Scientist: The target is the ribosomal processing cysteine protease Prp from Erysipelotrichaceae: MIYVYLNQKDRQIGSVKITGHADSTTETLDLVCAEVSAVSVGILNAIDTLCEGSCLIQMESGFVSIEVQSNSDTLQIILKTLVIQLETIINTNKKYIKMIRREV

The starting nanobody, numbered sequentially rather than by an antibody scheme, is: QVQLVESGGGLVQAGGSLRLSCAASERNLAAYTFGWFRQAPGKEREFVAAIRWFSGRTDYADSVKGRFTISRDNNKNTISLQMNSLKPEDTAVYYCAAVLLASSMRPESYYKHWGQGTQVTVSS

Backbone model:
Amino acid sequence: MIYVYLNQKDRQIGSVKITGHADSTTETLDLVCAEVSAVSVGILNAIDTLCEGSCLIQMESGFVSIEVQSNSDTLQIILKTLVIQLETIINTNKKYIKMIRREV
Amino acid sequence: QVQLVESGGGLVQAGGSLRLSCAASERNLAAYTFGWFRQAPGKEREFVAAIRWFSGRTDYADSVKGRFTISRDNNKNTISLQMNSLKPEDTAVYYCAAVLLASSMRPESYYKHWGQGTQVTVSS
């Protein structure tokens, strides 16, 4: 099971954590894990390129953590794009991936 | 999963140059940061230089700035360290290392994949 943990305040994303996208036991879960991994790598590279130093970033196999340190409008567009991409994956894969939202 | 093999070490006179190479055996390097670390006898392993594969962003230890250049070759999946104006203090075993994206490129403990090392000896 892949979990997306999203912390928000006033419609601004404060953190995104993604877990379980290396825990493949079936062919379909393999495909979902690959989709989540590709989206995650792409967004982390976008943050690093376009908003260097804005986030505390950690990436390991089956784990991504993004914590906002210096917010900006550009960073929020990138983070909201990540969330939309993950929701797109969730819409057709509800058995394999869930989003947990928290207002902080 | 990524395998790293260093080459290009050797003996060189002070003031000389040497180019180290690190071959990375992985199909997609876009998620990786690559670093060079070195360890002299009786000393702790220390950061030398790093490069983000995708962006090409680099970082250098103060002791090597202006003398060493890290680079990557997308066609060959290799990371290189050009070492100019070599000093006896640069004598060490040099290690190539890799980590998935993280906020800092410097901490040795972040790097999960390591090569076997290549000896660099700078004689006076």

Colleague: Every structure and effect here is predicted, and none rests on a binding measurement.

Scientist: What does p.Arg57Asp+p.Ser103Gly do to the binder? Arg57 in CDR2 forms salt bridges with the target's Asp48 and Glu52 and hydrogen-bonds to the Asp48 backbone. Ser103 in CDR3 lies against target Leu56 and bonds to the backbone of Cys55 and Ile57.

Colleague: The mutant ranks far worse than the starting design, which remains the template for further substitutions. No reliable pose emerges. Aspartate would face acidic residues and glycine loses the serine hydroxyl, so either could be responsible.

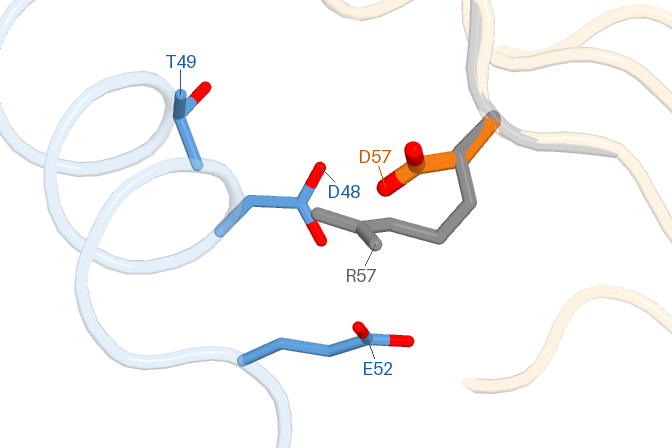
Here p.Arg57Asp is overlaid on the earlier pose near target Asp48, Thr49 and Glu52, with the old side chain gray, the new one orange and target residues blue. Dashes in these pictures mark polar contacts in a single prediction; the description keeps to bonds found in a majority of the models.

Scientist: What about p.Ser55Met+p.Arg57Gln? Ser55 in CDR2 only grazes the target's Asp48 and Thr49, beside the salt bridges of Arg57.

Colleague: It also ranks far worse, without a dependable placement. Glutamine gives up the charge and methionine may crowd the target's helix, but their effects can't be separated.

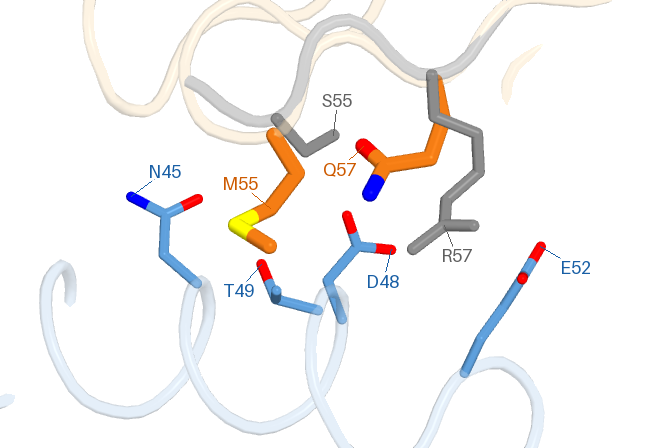
The p.Ser55Met+p.Arg57Gln mutant is overlaid on the earlier pose beside target Asn45, Asp48, Thr49 and Glu52.

Scientist: And p.Ala31Val+p.Arg52Phe? Ala31 in CDR1 rests on target Val41, while Arg52 in CDR2 lies against target Asp48 and forms a salt bridge with it.

Colleague: That pair ranks far worse, and the binding mode becomes uncertain. Phenylalanine cannot pair with a carboxylate, which is a plausible cause, though the valine may contribute.

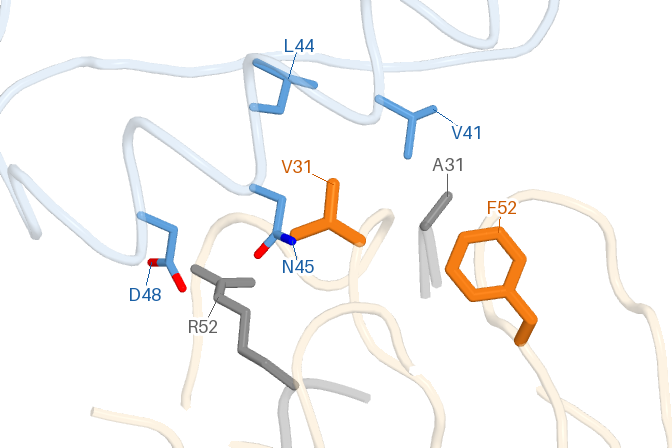
The p.Ala31Val+p.Arg52Phe substitutions appear with target Val41, Leu44, Asn45 and Asp48.

Scientist: How does p.Ala31Tyr+p.Leu101Tyr fare? Besides Ala31 on Val41, it changes Leu101 in CDR3, which contacts target Leu44 and makes a backbone-to-backbone hydrogen bond with target Met59.

Colleague: It ranks worse. Tyr31 still meets Val41, and Tyr101 spreads over Leu44, Asp48, Ile57 and Met59, but the backbone bond disappears. The binder's Leu100 loses target Glu60, and Ser103 loses Cys55 and Leu56 while settling against Ile57. The added bulk probably shifts CDR3 along the target's strand.

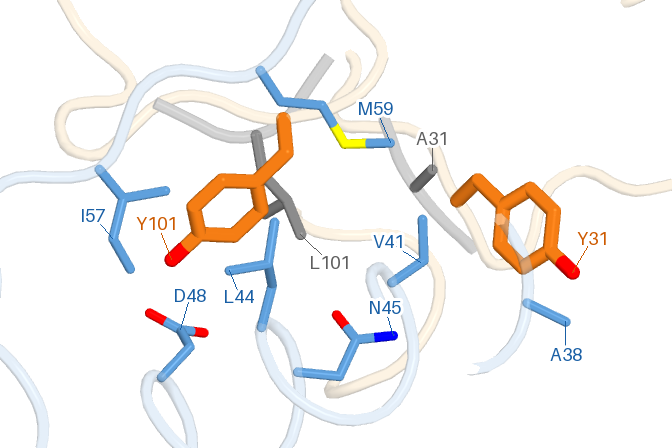
The p.Ala31Tyr+p.Leu101Tyr substitutions sit among target residues including Val41, Leu44, Asp48, Ile57 and Met59.

Scientist: What happens with p.Ala102Arg? This CDR3 alanine scarcely reaches the target's Ile57.

Colleague: The mutant ranks better and becomes the template. Arg102 lies along target Gln58 and forms a salt bridge with Glu60, and the binder's Ser55 gains a hydrogen bond to Asp48. A long, positive side chain seems to reach strand surface that alanine leaves unused.

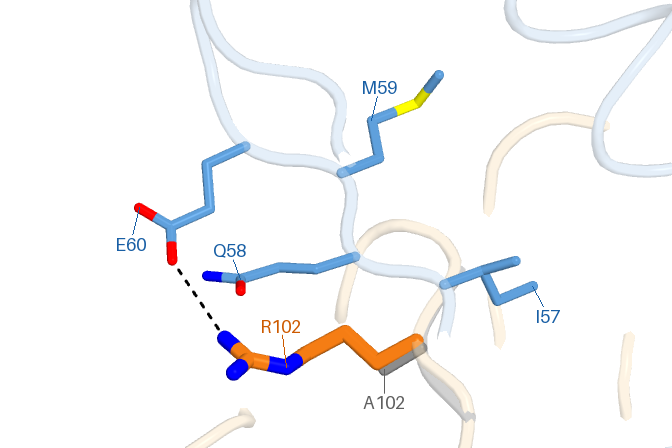
The p.Ala102Arg substitution is shown beside target Ile57, Gln58, Met59 and Glu60.

Scientist: Then p.Arg52His+p.Ser55Asp? Both original residues now engage the target's Asp48, Arg52 by its salt bridge and Ser55 by a hydrogen bond.

Colleague: This ranks far worse, and no convincing complex is predicted. Histidine is shorter and mostly neutral, while aspartate brings a like charge toward Asp48. Either could spoil the pairing.

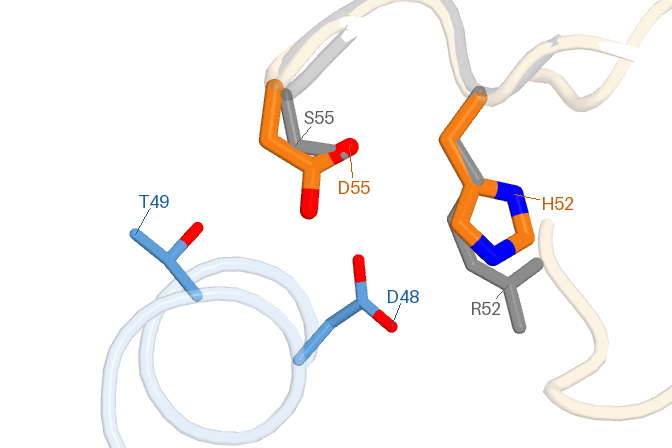
The p.Arg52His+p.Ser55Asp mutant is overlaid on the earlier pose near target Asp48 and Thr49.

Scientist: What about p.Leu101Thr alone, at the residue that contacts target Leu44 and bonds to the Met59 backbone?

Colleague: On its own it ranks far worse. The backbone bond survives, but the Leu44 contact goes. Threonine is probably too short and polar to fill the hydrophobic space between helix and strand, and the backbone bond apparently isn't enough.

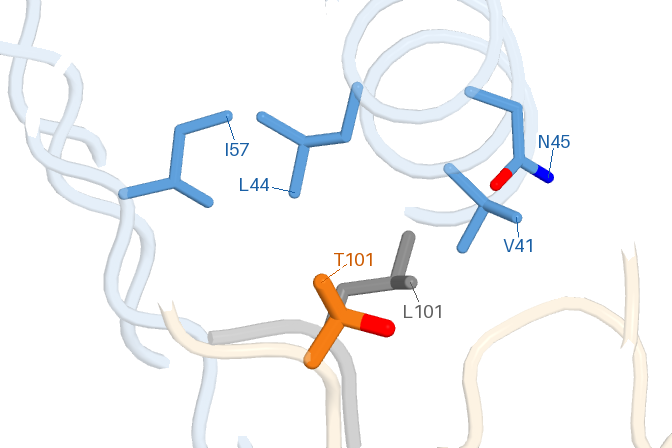
The p.Leu101Thr substitution is drawn with target Val41, Leu44, Asn45 and Ile57.

Scientist: And p.Ala31Arg+p.Leu100Met? Ala31 touches target Val41, and Leu100 in CDR3 lies against target Met59 and Glu60.

Colleague: Together they rank better, so both enter the template. Arg31 and Met100 keep the same partners, which leaves the gain unexplained by contacts. Longer, flexible chains may fit the surface more closely, but neither can be credited individually.

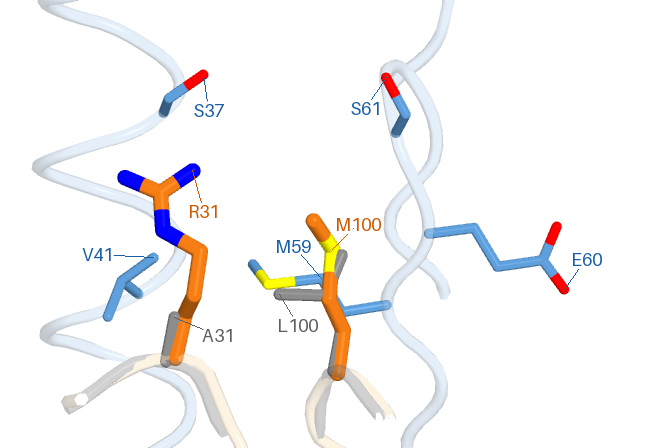
The p.Ala31Arg+p.Leu100Met substitutions appear with target Ser37, Val41, Met59, Glu60 and Ser61.

Scientist: What comes of p.Arg57Asn+p.Leu101Met? Arg57 has its salt bridges to target Asp48 and Glu52, and Leu101 its hold on Leu44 and the Met59 backbone.

Colleague: This mutant ranks better and is carried forward. Asn57 hydrogen-bonds to Asp48 and Glu52 and keeps the bond to the Asp48 backbone. Met101 retains leucine's contacts and adds target Asn45, while Arg31 now reaches Met59 too. So position 57 can do without a positive charge in this setting. Methionine may fit the groove more snugly, though the gain belongs to the pair.

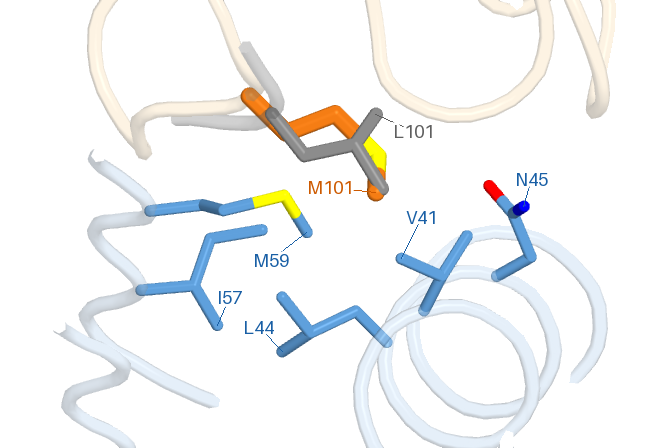
The p.Leu101Met substitution is shown among target Val41, Leu44, Asn45, Ile57 and Met59.

Scientist: How about p.Ala30Ser+p.Asn57Tyr? Ala30 in CDR1 bonds through its backbone to target Asn45, and Asn57 links target Asp48 and Glu52.

Colleague: The pair ranks worse. Ser30 keeps the backbone bond, and Tyr57 holds Glu52 but loses its bonds to Asp48. The Arg102 salt bridge to Glu60, absent from the current template, reappears without making up the difference. The lost Asp48 bonds are the likelier cause.

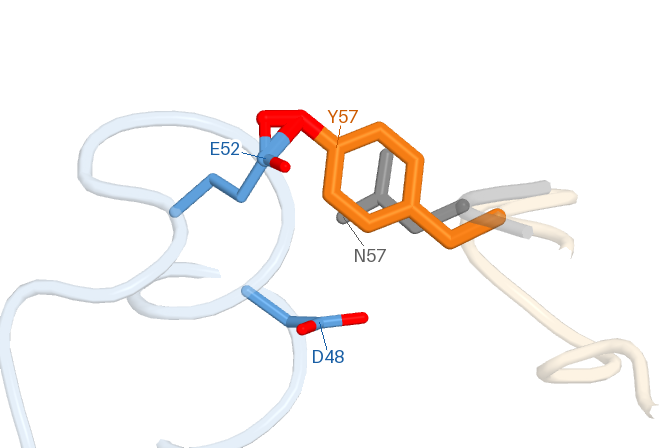
The p.Asn57Tyr substitution is drawn beside target Asp48 and Glu52.

Scientist: What does p.Met101Trp do? The methionine lies against target Leu44 and Asn45 and bonds to the Met59 backbone.

Colleague: Tryptophan ranks far worse. It keeps that bond and touches Leu44, Asp48, Ile57 and Met59, and Arg102 pairs with Glu60. However, the Asn45 contact goes, and Arg31 loses Met59. As with tyrosine, a large rigid ring seems to fit poorly, even though it touches more of the target.

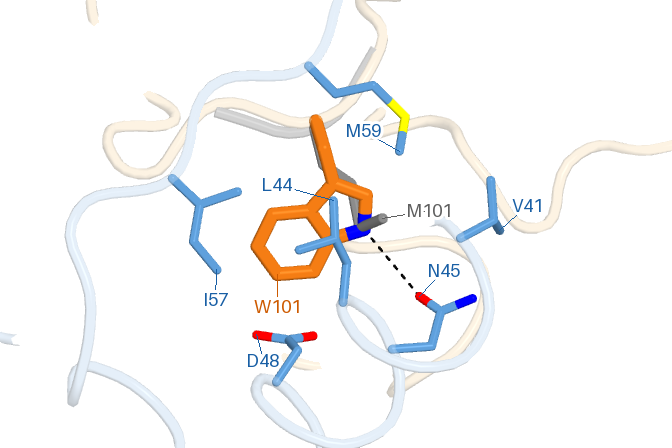
The p.Met101Trp substitution appears among target Val41, Leu44, Asn45, Asp48, Ile57 and Met59.

Scientist: And p.Arg31Ser+p.Arg52Ala? Arg31 covers target Val41 and Met59, and Arg52 has the salt bridge to Asp48.

Colleague: Those rank far worse. Ser31 keeps the same partners, whereas Ala52 hardly reaches Asp48. That points to the missing salt bridge, although the shorter residue at 31 may also cost something.

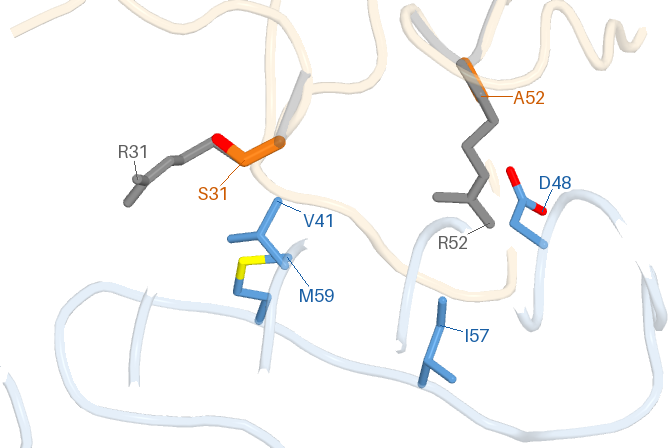
The p.Arg31Ser+p.Arg52Ala substitutions are shown with target Val41, Asp48, Ile57 and Met59.

Scientist: What about p.Arg31Gly+p.Ser55Met? Arg31 rests on Val41 and Met59, and Ser55 now nestles against target Asp48 and Thr49, hydrogen-bonding to Asp48.

Colleague: The result ranks far worse. Gly31 only brushes its partners, Met55 keeps just Thr49, and the binder's Asn57 loses its hydrogen bonds to Asp48 and Glu52. Methionine may push CDR2 out of position while glycine removes packing from CDR1.

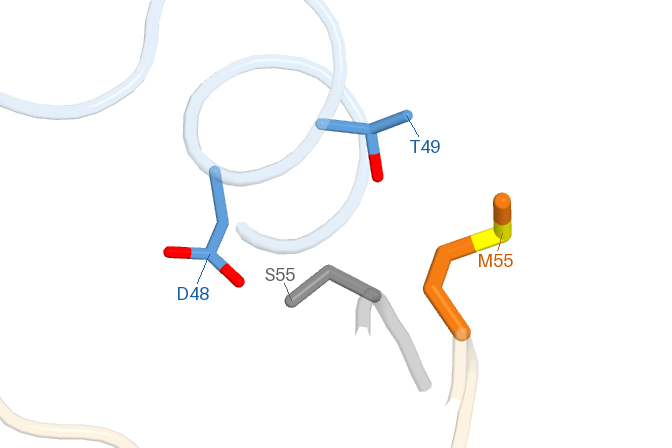
The p.Ser55Met substitution is drawn next to target Asp48 and Thr49.

Scientist: How does p.Phe54Val+p.Ser55Thr compare? Phe54 in CDR2 lies on target Asn45, next to Ser55 on Asp48 and Thr49.

Colleague: It ranks worse than the template. Val54 still touches Asn45. Thr55 keeps the Asp48 bond but trades Thr49 for Asn45, and Arg102 pairs with Glu60. Valine probably covers less of the helix than the ring does, though threonine's extra methyl could matter too.

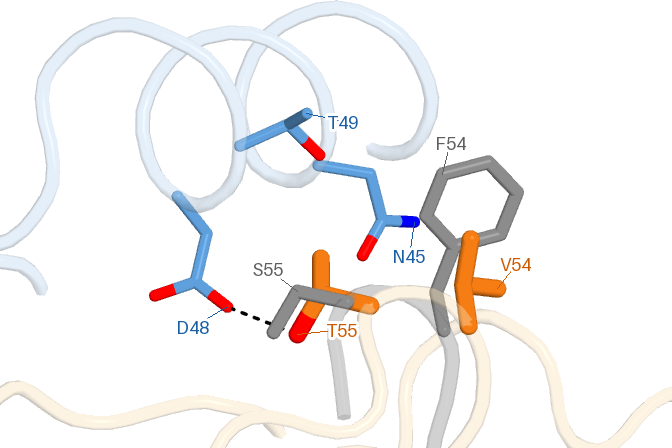
The p.Phe54Val+p.Ser55Thr substitutions appear with target Asn45, Asp48 and Thr49.

Scientist: And p.Ala30Glu, where alanine's backbone bonds to target Asn45?

Colleague: The ranking is about level, and the template keeps alanine. Glu30 makes the same bond. Since that contact uses the main chain, the side chain apparently matters little.

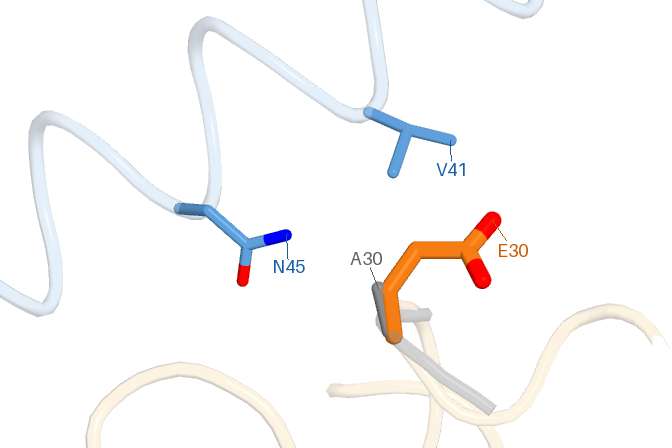
The p.Ala30Glu substitution is shown near target Val41 and Asn45.

Scientist: What of p.Arg52Asn+p.Ser103Leu? Arg52 pairs with target Asp48, and Ser103 rests on Leu56 while bonding to the backbone of target Cys55 and Ile57.

Colleague: This mutant ranks far worse and has no trustworthy pose. Asparagine lacks arginine's reach and charge, and leucine has no hydroxyl to offer the strand, so the binder may lose anchors in both loops.

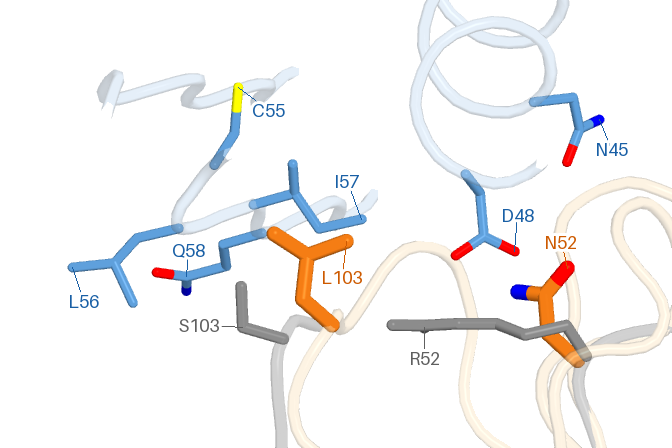
The p.Arg52Asn+p.Ser103Leu mutant is overlaid on the earlier pose near target residues including Asp48, Cys55, Leu56 and Ile57.

Scientist: What does p.Phe54Asn do by itself, given that the ring lies on target Asn45?

Colleague: Asparagine ranks worse. It still touches Asn45, and Met101 picks up target Asp48 and Ile57, so lost partners don't explain the drop. The broad aromatic face probably covers this part of the helix better than a small amide.

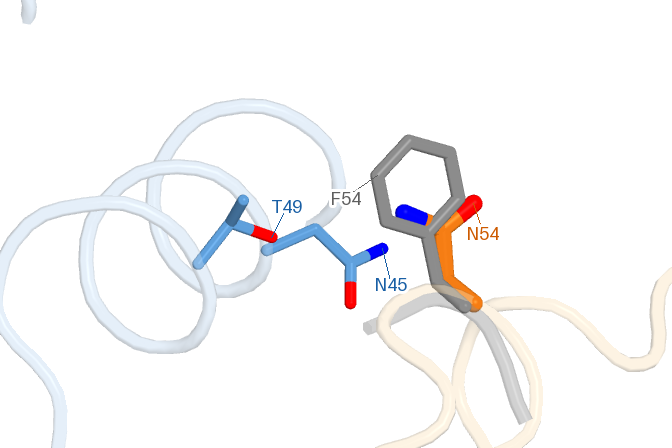
The p.Phe54Asn substitution is drawn with target Asn45 and Thr49.

Scientist: And p.Arg31Leu+p.Phe54Ile? Arg31 contacts target Val41 and Met59, and Phe54 contacts Asn45.

Colleague: That combination ranks far worse. Both replacements keep those partners, and Met101 adds Asp48, so the contacts offer no clear reason. Hydrophobic character alone may not replace the ring's shape or arginine's length and charge.

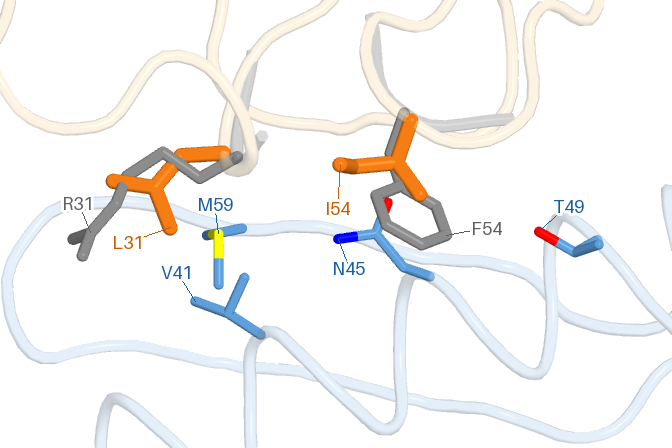
The p.Arg31Leu+p.Phe54Ile substitutions appear with target Val41, Asn45, Thr49 and Met59.

Scientist: How does p.Phe54His+p.Ser103Phe fare? Phe54 sits on target Asn45, and Ser103 against the strand from Cys55 to Ile57.

Colleague: It ranks far worse, with no reliable placement. Phenylalanine at 103 removes the hydroxyl and may be too large to lie against the target's backbone. The smaller, more polar ring at 54 may add to the loss.

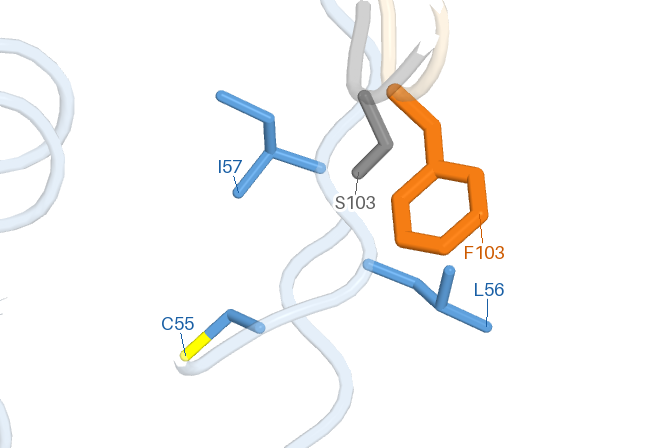
The p.Ser103Phe substitution is overlaid on the earlier pose beside target Cys55, Leu56 and Ile57.

Scientist: Which design comes out best overall?

Colleague: The one carrying p.Ala31Arg+p.Arg57Asn+p.Leu100Met+p.Leu101Met+p.Ala102Arg. It ranks far better than the start, and its interface is predicted with confidence. Its sequence is: QVQLVESGGGLVQAGGSLRLSCAASERNLARYTFGWFRQAPGKEREFVAAIRWFSGNTDYADSVKGRFTISRDNNKNTISLQMNSLKPEDTAVYYCAAVMMRSSMRPESYYKHWGQGTQVTVSS

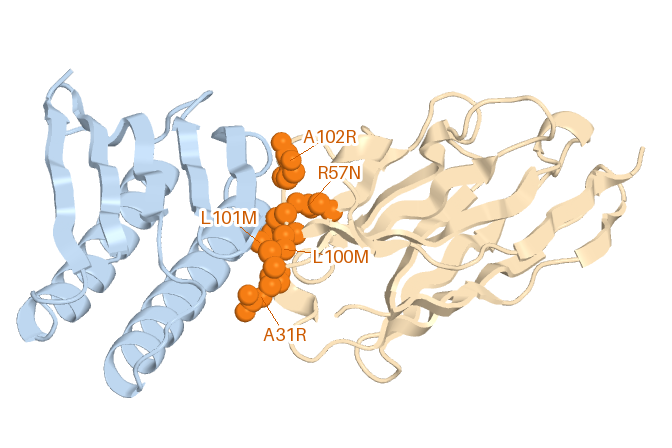
The final complex shows the target in pale blue, the binder in pale orange and the side chains that differ from the start as orange spheres.

Scientist: So what does this target want from a binder?

Colleague: The predictions favor polar partners around the target's Asp48 and Glu52, flexible hydrophobic packing at Leu44, and backbone pairing with the strand at Ile57 and Met59.

In CDR2, that means Arg52 for the salt bridge, a small hydroxyl-bearing Ser55, and a hydrogen-bond donor such as Asn57, with Phe54 covering target Asn45. In CDR3, they favor methionine or leucine at 101, a small Ser103 against the strand, Met100 over Met59 and Glu60, and Arg102 along Gln58. The Arg102 salt bridge comes and goes and is absent from the final design, so it may not be the main benefit. In CDR1, Arg31 covers Val41 and Met59, while position 30 works through its backbone and appears tolerant.

They disfavor threonine or large aromatics at 101 and giving up the phenylalanine at 54. Mutants that replace Arg52 or Ser103, or put aspartate or methionine at 55, or aspartate at 57, all rank far worse, although each carries another substitution that may share the blame.